Side-chain changes in a minibinder against a Nocardia RES domain-containing protein

The target is a RES domain-containing protein from Nocardia.

Target sequence: MRFRAAMPNRHGRYPGVSGLVNGLAAAGRLAAPQERFRRIGNDWYQRNLIDPSTVDPRVYDQEAHPGAAAWFKSTAVEMIDRVAGYPEILDPHDVAWTRVVVVSPDTIIYDDPHQVIAVPPPAARRFRAPPLGVEN

Starting binder sequence: MNDESYVEVRFRSEKGIQTITVKPDEFGALSEEEFEAWLARMAAKYGLPKKAILAFRNLWREVKAHQ

Folding the sequences together gives this model.
């Protein structure tokens, strides 16, 4: 399963909920308790979830694996349970998000006890958000 | 463990925080006319904000492309 933005970013990718909260932090939009949660939560994942790029340096290479994204295995209960605080930060900032559950992800290019990295098919990668402004 | 694929879309409306769940296979099978009719019903029922409307259009296009 994956917890992600409801809308693609300006590059056509769907950030995960931790990436969305990190974006709010970079924009200076987090209250002190939210920033504290973000730091503690991000640190916990850094210590407890393998970074796939340390195993395969090319896993997130956009040329080799366009649109590669991480999916939690349904058995990774503690990893999934600790996600909840990130959407709780997004909701008051009016940032829409989705929980996506799939029986089988797209092409799997990395697999560990808690997660897989999957590459979506080319047709699914062509989606563009409807223009709301004069952004790229 | 769930043996079915689904997408839960969470957004803020004037009625508070709402969740709408779709099954990708059924949602992607909707024609454009069927999708627009579904979207109009959801907009009336939940009071969908503009961002949620766009999110459902993006989702429908994405899951249809997986068909």
């Amino acid at each position: 399963m994956r917890f992600r933005a409801a809308m693609p970013n300006r590059h056509g990718r769907y950030p995960g909920v931790s990436g969305l909260v990190n974006g709010l932090a970079a924009a200076g939009r987090l209250a002190a308790p939210q920033e504290r949660f973000r730091r503690i939560g991000n640190d916990w994942y850094q210590r407890n979830l393998i970074d796939p790029s340390t195993v395969d340096p090319r896993v997130y290479d956009q040329e080799a694996h366009p649109g590669a994204a991480a999916w939690f295995k349904s058995t990774a209960v503690e990893m999934i349970d600790r996600v909840a605080g990130y959407p709780e930060i997004l909701d008051p900032h009016d940032v829409a998000w989705t929980r996506v559950v799939v029986v089988s992800p797209d092409t799997i290019i990395y697999d560990d006890p808690h997660q897989v990295i999957a590459v979506p098919p080319p047709a699914a990668r062509r989606f563009r958000a409807p223009p709301l402004g004069v952004e790229n | 463990m769930n043996d079915e694929s689904y997408v839960e879309v969470r957004f803020r409306s004037e009625k508070g925080i709402q969740t709408i769940t779709v099954k990708p296979d059924e949602f992607g099978a909707l024609s454009e006319e069927e999708f627009e009719a579904w979207l109009a019903r959801m907009a009336a029922k939940y009071g969908l904000p503009k961002k949620a409307i766009l999110a459902f259009r993006n989702l429908w296009r994405e899951v249809k492309a997986h068909q």

All structures and outcomes here are computed predictions about the interface, and none has been tested by experiment.

Trial 1 applies p.Tyr6Arg, p.Arg10Glu, p.Ala55Phe and p.Asn58Lys to the starting binder, and the result is predicted to bind far worse. In the parent sequence, Tyr6 and Arg10 of the first strand make backbone hydrogen bonds with target Val101 and Trp97, and Arg10 forms a salt bridge with target Asp91. The variant cannot be placed reliably. Glutamate may repel that aspartate, though any of the changes could contribute.

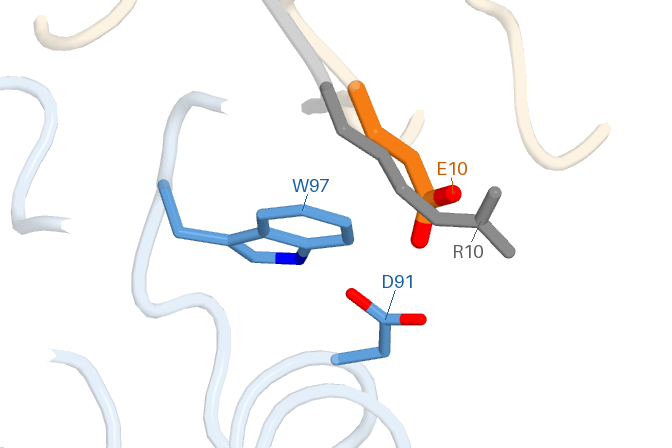
Binder p.Arg10Glu overlaid on the earlier pose near target Asp91 and Trp97, with the old side chain gray, the new one orange and target residues blue. These views use one predicted model apiece and draw its polar contacts as dashes; the text follows the consensus of the predictions, so the two can differ.

Trial 2 combines p.Glu4Asp, p.Lys50Gln, p.Ala55Gly and p.Leu59Lys, and the modelled interaction gets much weaker. No dependable binding mode emerges. Glycine removes the methyl group resting on target Ala6 and may loosen the binder's third helix, while Lys59 would bring a like charge near target Arg4.

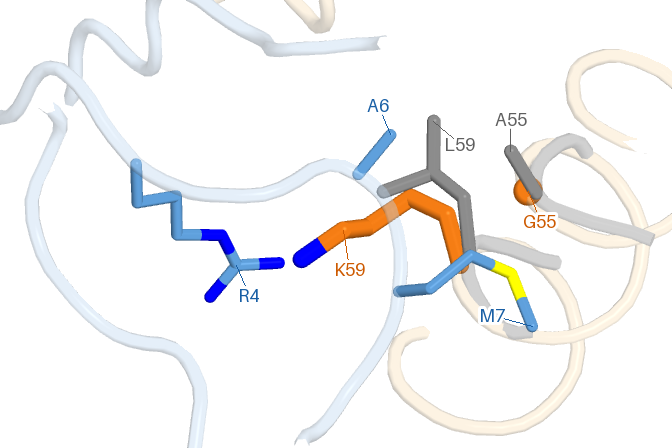
Binder p.Leu59Lys and p.Ala55Gly overlaid on the earlier pose, with target Arg4, Ala6 and Met7.

Trial 3 pairs p.Arg12Leu with p.Asn58His and is predicted to be beneficial. Binder position 12 trades a hydrogen bond to the backbone of target Asp91 for packing against target Asp94. His58 lies against target Met7 and Pro8, which asparagine only grazes, and binder Lys51 gains a salt bridge and a hydrogen bond with target Asp94. Either change may be responsible, and both enter the parent sequence.

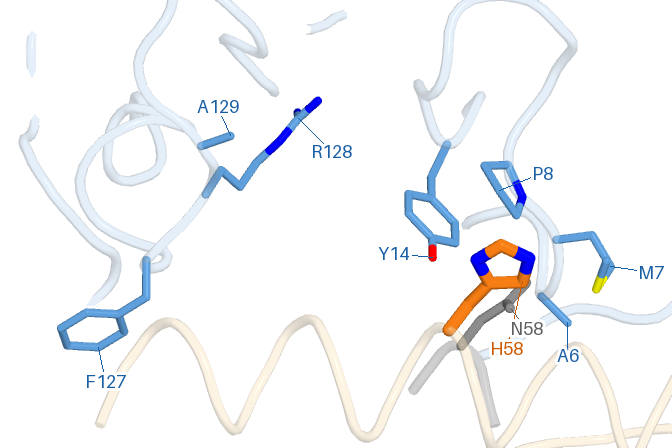
Binder p.Asn58His beside target Met7, Pro8 and Tyr14.

Trial 4 introduces p.Lys51Glu and p.Glu62Ala, which are predicted to weaken binding greatly. Each removes a salt bridge, Lys51 to target Asp94 and Glu62 to target Arg4, and the model no longer settles on a complex. Placing an acid opposite the aspartate probably adds repulsion to these losses.

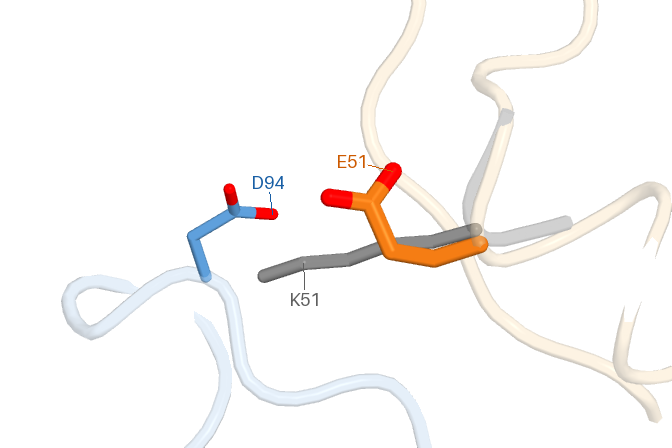
Binder p.Lys51Glu overlaid on the earlier pose, near target Asp94.

Trial 5 makes the single change p.Arg61Leu, and the modelled interaction gets stronger. Neither side chain keeps a consistent contact with the target from this site in the third helix, so the contacts do not explain the gain. Leu61 is carried forward.

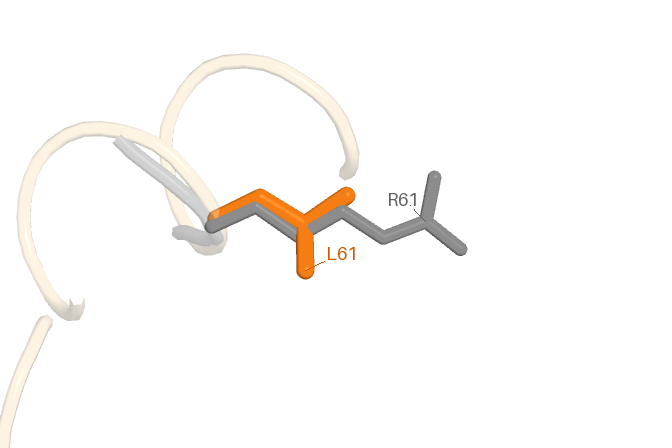
Binder p.Arg61Leu, with no target residue close enough to draw.

Trial 6, with p.Arg10Val, p.Lys51Met, p.Ala65Leu and p.His66Asn, is far inferior by the score. Its placement is uncertain, but valine and methionine cannot keep the salt bridges to target Asp91 and Asp94. In the parent sequence, Ala65 sits against target Ala123 and Ala124, where leucine may be crowded, and His66 hydrogen-bonds to target Asp106, which asparagine may not reach.

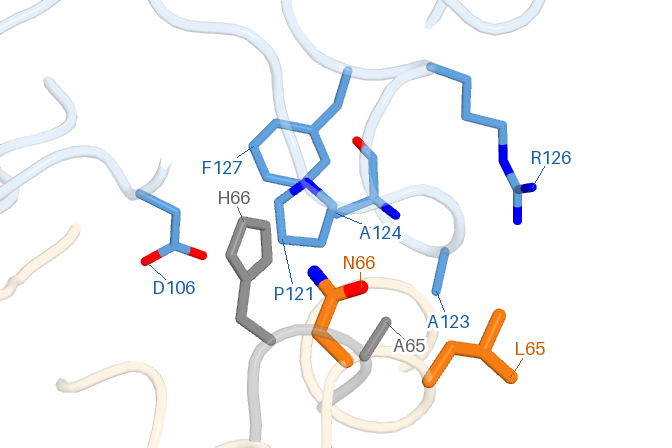
Binder p.His66Asn and p.Ala65Leu near target Asp106, Pro121, Ala123 and Ala124.

Trial 7 tests p.Arg10Phe with p.His58Trp and is predicted to be strongly deleterious. Phe10 keeps the backbone pairing and packing with target Trp97 but loses the salt bridge to target Asp91, which suggests that packing alone is insufficient here. Trp58 also matters as a possible cause, since it exchanges target Met7 for Ala129. Binder Leu12 and Ala55 lose packing contacts as well.

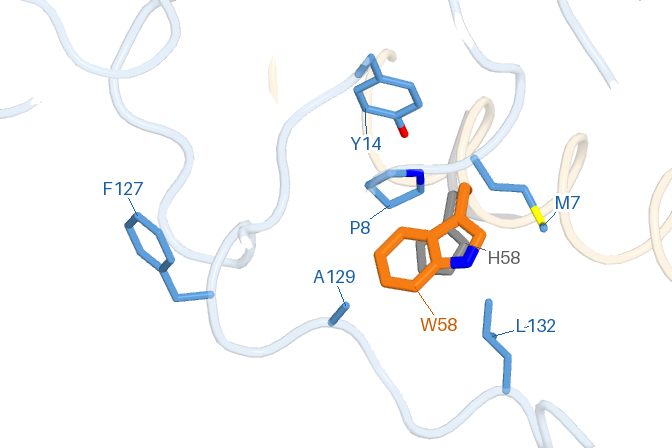
Binder p.His58Trp among target Met7, Pro8 and Ala129.

Trial 8 brings together p.Val7Ala, p.Pro24His, p.His58Tyr and p.His66Arg, and the variant is predicted to bind better. Tyr58 retains target Met7 and Pro8, adds packing against target Phe127 and hydrogen-bonds to the backbone of target Arg128, a pattern that suits a ring tipped with a hydroxyl. Arg66 turns a hydrogen bond with target Asp106 into a salt bridge. These gains plausibly outweigh looser packing at binder Ala7 and Val9, while His24 only skims the target. All four changes join the parent sequence.

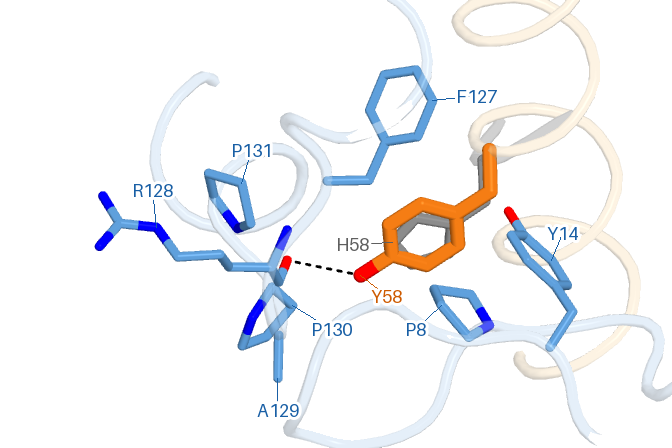
Binder p.His58Tyr with target Pro8, Phe127 and Arg128.

Trial 9 consists of p.Glu62Leu, which is predicted to weaken binding. Leucine finds nonpolar contacts with target Tyr14, Ala124 and Phe127, but the salt bridge to target Arg4 disappears and binder Arg66 no longer rests on target Ala124. Because the change stands alone, it suggests that the charge pair is worth more than the packing that replaces it.

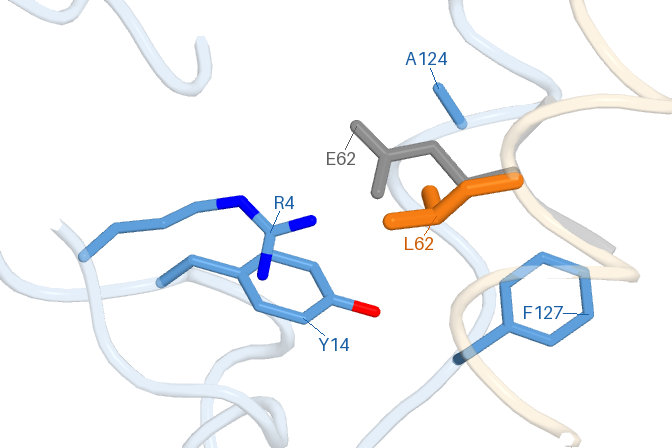
Binder p.Glu62Leu with target Arg4, Tyr14, Ala124 and Phe127.

Trial 10 carries p.Glu8Pro and p.Leu61Ile, and the modelled interaction becomes far weaker. Binder Glu8 holds target Arg99 through both backbone pairing and a salt bridge. Proline has neither an amide hydrogen nor a charge and fits strands poorly, which could explain why no reliable complex forms. Isoleucine may also disturb the contact with target Phe127.

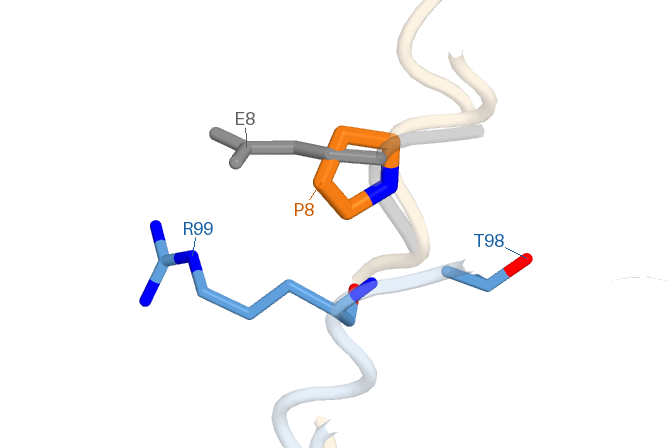
Binder p.Glu8Pro overlaid on the earlier pose, beside target Thr98 and Arg99.

Trial 11 combines p.Ala55Val and p.Glu62Phe and is inferior by the score. Val55 reaches target Met7 as well as Ala6, but Phe62 only brushes target Arg4, so that salt bridge is again lost. Binder Arg10 also loses its backbone bond to target Trp97, and binder Leu12 and Ile17 lose their packing, perhaps because the added bulk shifts the binder.

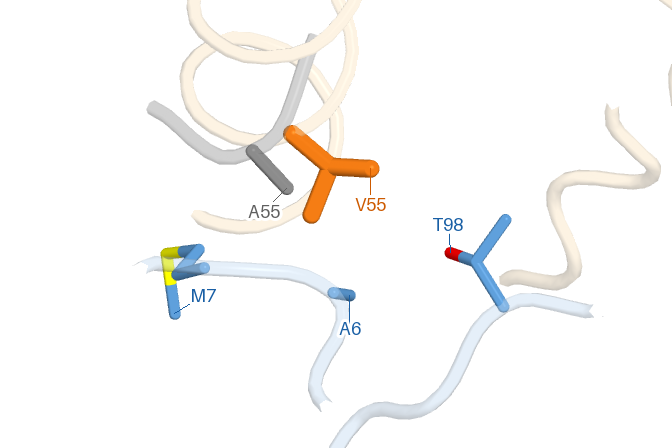
Binder p.Ala55Val near target Ala6, Met7 and Thr98.

Trial 12 applies p.Arg10Pro and p.Tyr58Arg, giving a variant predicted to bind much worse. Its position on the target is unresolved. Proline removes the charge facing target Asp91 and probably disrupts pairing with target Trp97, while arginine lacks the ring that fits among target Met7, Pro8 and Phe127.

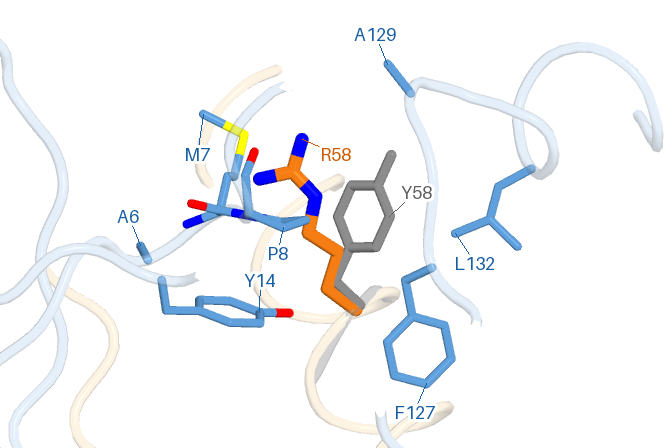
Binder p.Tyr58Arg overlaid on the earlier pose, among target Met7, Pro8 and Phe127.

Trial 13 tests p.Leu61Phe, which is predicted to be about neutral. In the current parent sequence, Leu61 touches target Phe127. Phenylalanine extends this contact to target Ala124 and Arg126, but binder Tyr58 loses its hydrogen bond to target Arg128. The effects may cancel, and Leu61 stays.

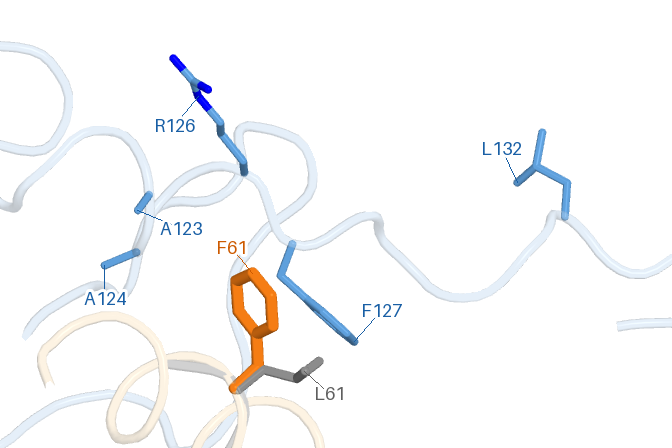
Binder p.Leu61Phe beside target Ala124, Arg126 and Phe127.

Trial 14 introduces p.Ser5Arg and is predicted to be highly deleterious. Binder Ser5, in the loop before the first strand, hydrogen-bonds to the backbone of target Val103. Arginine instead lies against target Val102 and forms a salt bridge with target Asp106, while binder Tyr6 loses its hydrogen bond to target Arg99. The new charge pair apparently cannot replace the hydrogen bonds at this end of the strand.

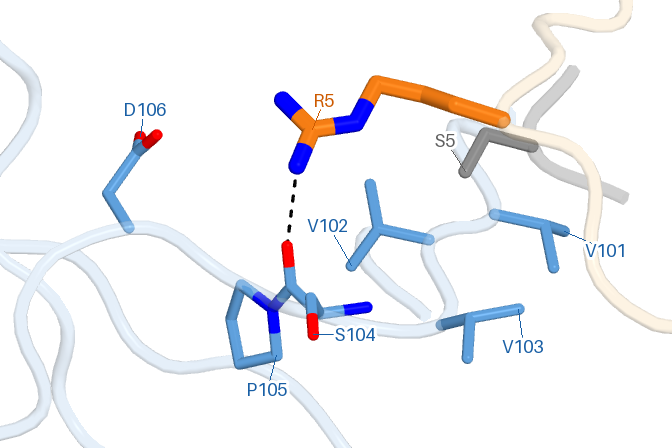
Binder p.Ser5Arg with target Val102, Val103 and Asp106.

Trial 15 makes the changes p.Ala7Asn, p.Val9Trp, p.Phe11Trp and p.Tyr58Val, and the modelled interaction weakens sharply. Asn7 hydrogen-bonds to target Thr98, and Trp9 covers target Ala6, Ala96 and Thr98. However, binder Arg10 loses its salt bridge and backbone pairing, and binder Tyr6 its bond to target Arg99, so the larger residues may displace the strand. Val58 also gives up target Pro8 and Arg128.

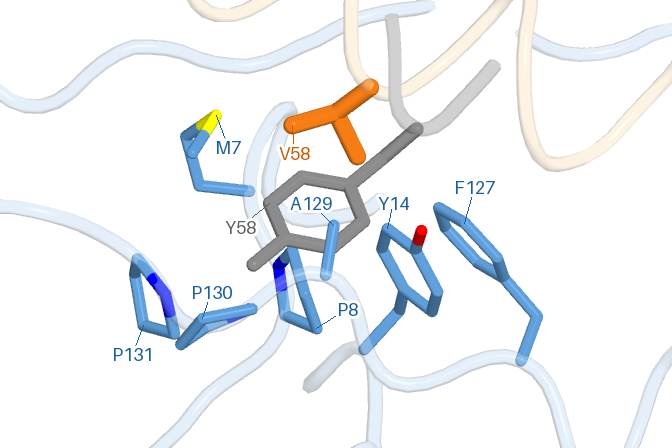
Binder p.Tyr58Val among target Met7, Pro8 and Phe127.

Trial 16, pairing p.Ser5Ile with p.Phe11Leu, is far inferior by the score. Isoleucine cannot make serine's hydrogen bond to target Val103, and binder Lys51 loses its bond to the backbone of target Asp94. Position 11 remains marginal to the interface, and extra packing by binder Ala7, Val9 and Ala55 does not compensate. The result fits a need for serine, although Leu11 may contribute.

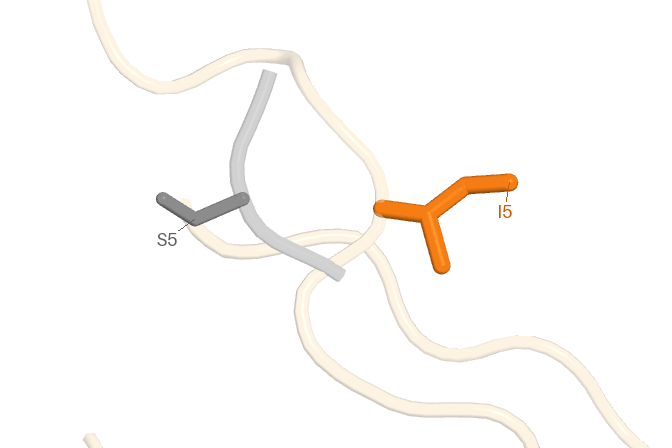
Binder p.Ser5Ile, with the old binder overlaid on the new pose and no target residue close enough to draw.

Trial 17 combines p.Lys51Leu, p.Arg57Trp, p.Tyr58Phe and p.Ala65Arg and is predicted to bind far worse. Trp57 spreads along target residues Arg128 to Pro131, and binder Glu32 gains a salt bridge to target Arg128. Yet Leu51 loses the polar links to target Asp94, and Phe58 loses the hydrogen bond to target Arg128 and the packing against target Phe127. The added surface seems a poor exchange for those interactions.

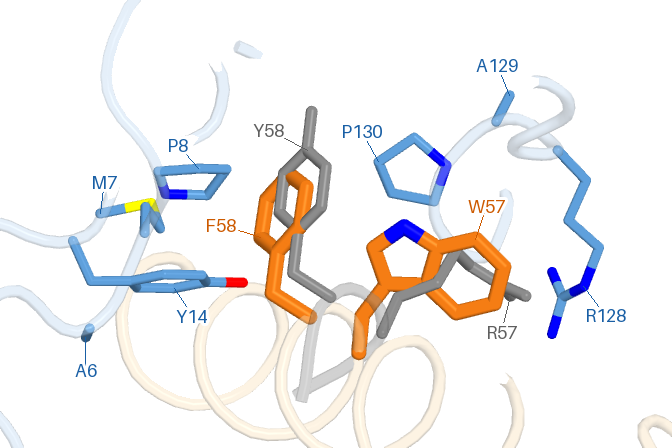
Binder p.Tyr58Phe and p.Arg57Trp near target Met7, Pro8, Arg128 and Pro130.

Trial 18 applies p.Leu54Lys and p.Leu61Arg, and the modelled interaction is essentially unchanged. Lys54 makes fuller contact with target Met7, whereas Arg61 hardly reaches target Phe127. Since leucine is favored over arginine in trial 5, a gain at position 54 may offset a loss at 61. Neither change is kept.

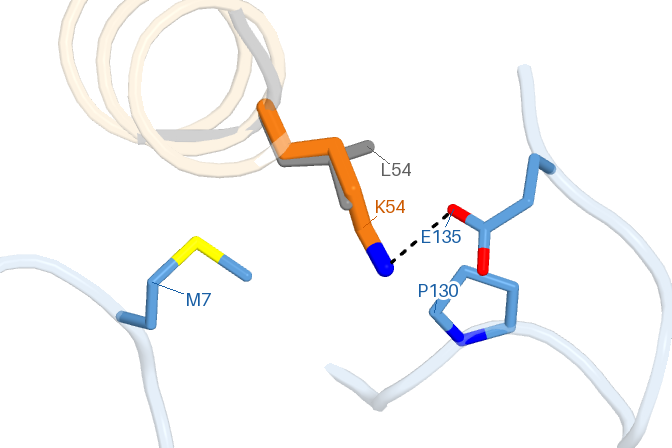
Binder p.Leu54Lys with target Met7, Pro130 and Glu135.

Trial 19 tests p.Tyr6Arg with p.Tyr58Lys, and the pair is predicted to weaken binding severely. The model offers no trustworthy arrangement. In the parent sequence, Tyr6 lies on target Val101 and hydrogen-bonds to target Arg99, which an incoming arginine could repel. Flexible, charged Lys58 is probably a poor match for target Met7, Pro8 and Phe127.

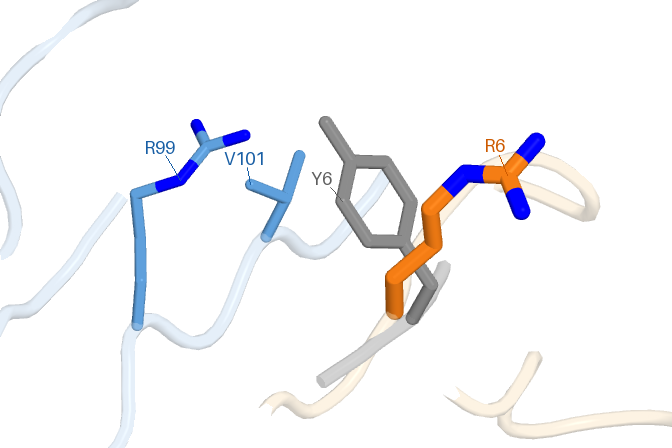
Binder p.Tyr6Arg overlaid on the earlier pose, beside target Arg99 and Val101.

The best design overall is the variant from trial 8, which differs from the start by p.Val7Ala, p.Arg12Leu, p.Pro24His, p.Asn58Tyr, p.Arg61Leu and p.His66Arg. Its interface is modelled with confidence, and it is predicted to bind far better than the starting binder.

Final binder sequence: MNDESYAEVRFLSEKGIQTITVKHDEFGALSEEEFEAWLARMAAKYGLPKKAILAFRYLWLEVKARQ

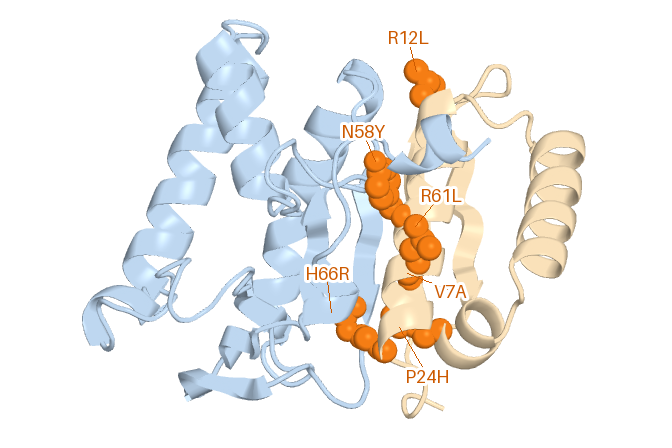
The whole final complex, with the target pale blue, the binder pale orange and side chains that differ from the start as orange spheres.

The predictions favor a binder that pairs a strand with target residues Trp97 to Val101. Binder Tyr6, Glu8 and Arg10 supply the backbone bonds, together with an aromatic ring against target Val101, an acid for target Arg99 and a base for target Asp91. Small, polar Ser5 bonds to target Val103 at one end, and nonpolar Leu12 and Ile17 rest against target Asp94 and Asp91 at the other.

Along the binder's third helix, they favor Lys51, Glu62 and Arg66 opposite target Asp94, Arg4 and Asp106, respectively. Between these charges, tyrosine at 58 offers both packing and a hydrogen bond, leucine or phenylalanine at 61 meets target Phe127, and alanine serves at 55 and 65. They disfavor proline or added bulk in the strand, reversed charges, and trading established polar bonds for more contact elsewhere. The preferences at binder positions 5, 61 and 62 rest on single changes, while the others are inferred from combinations.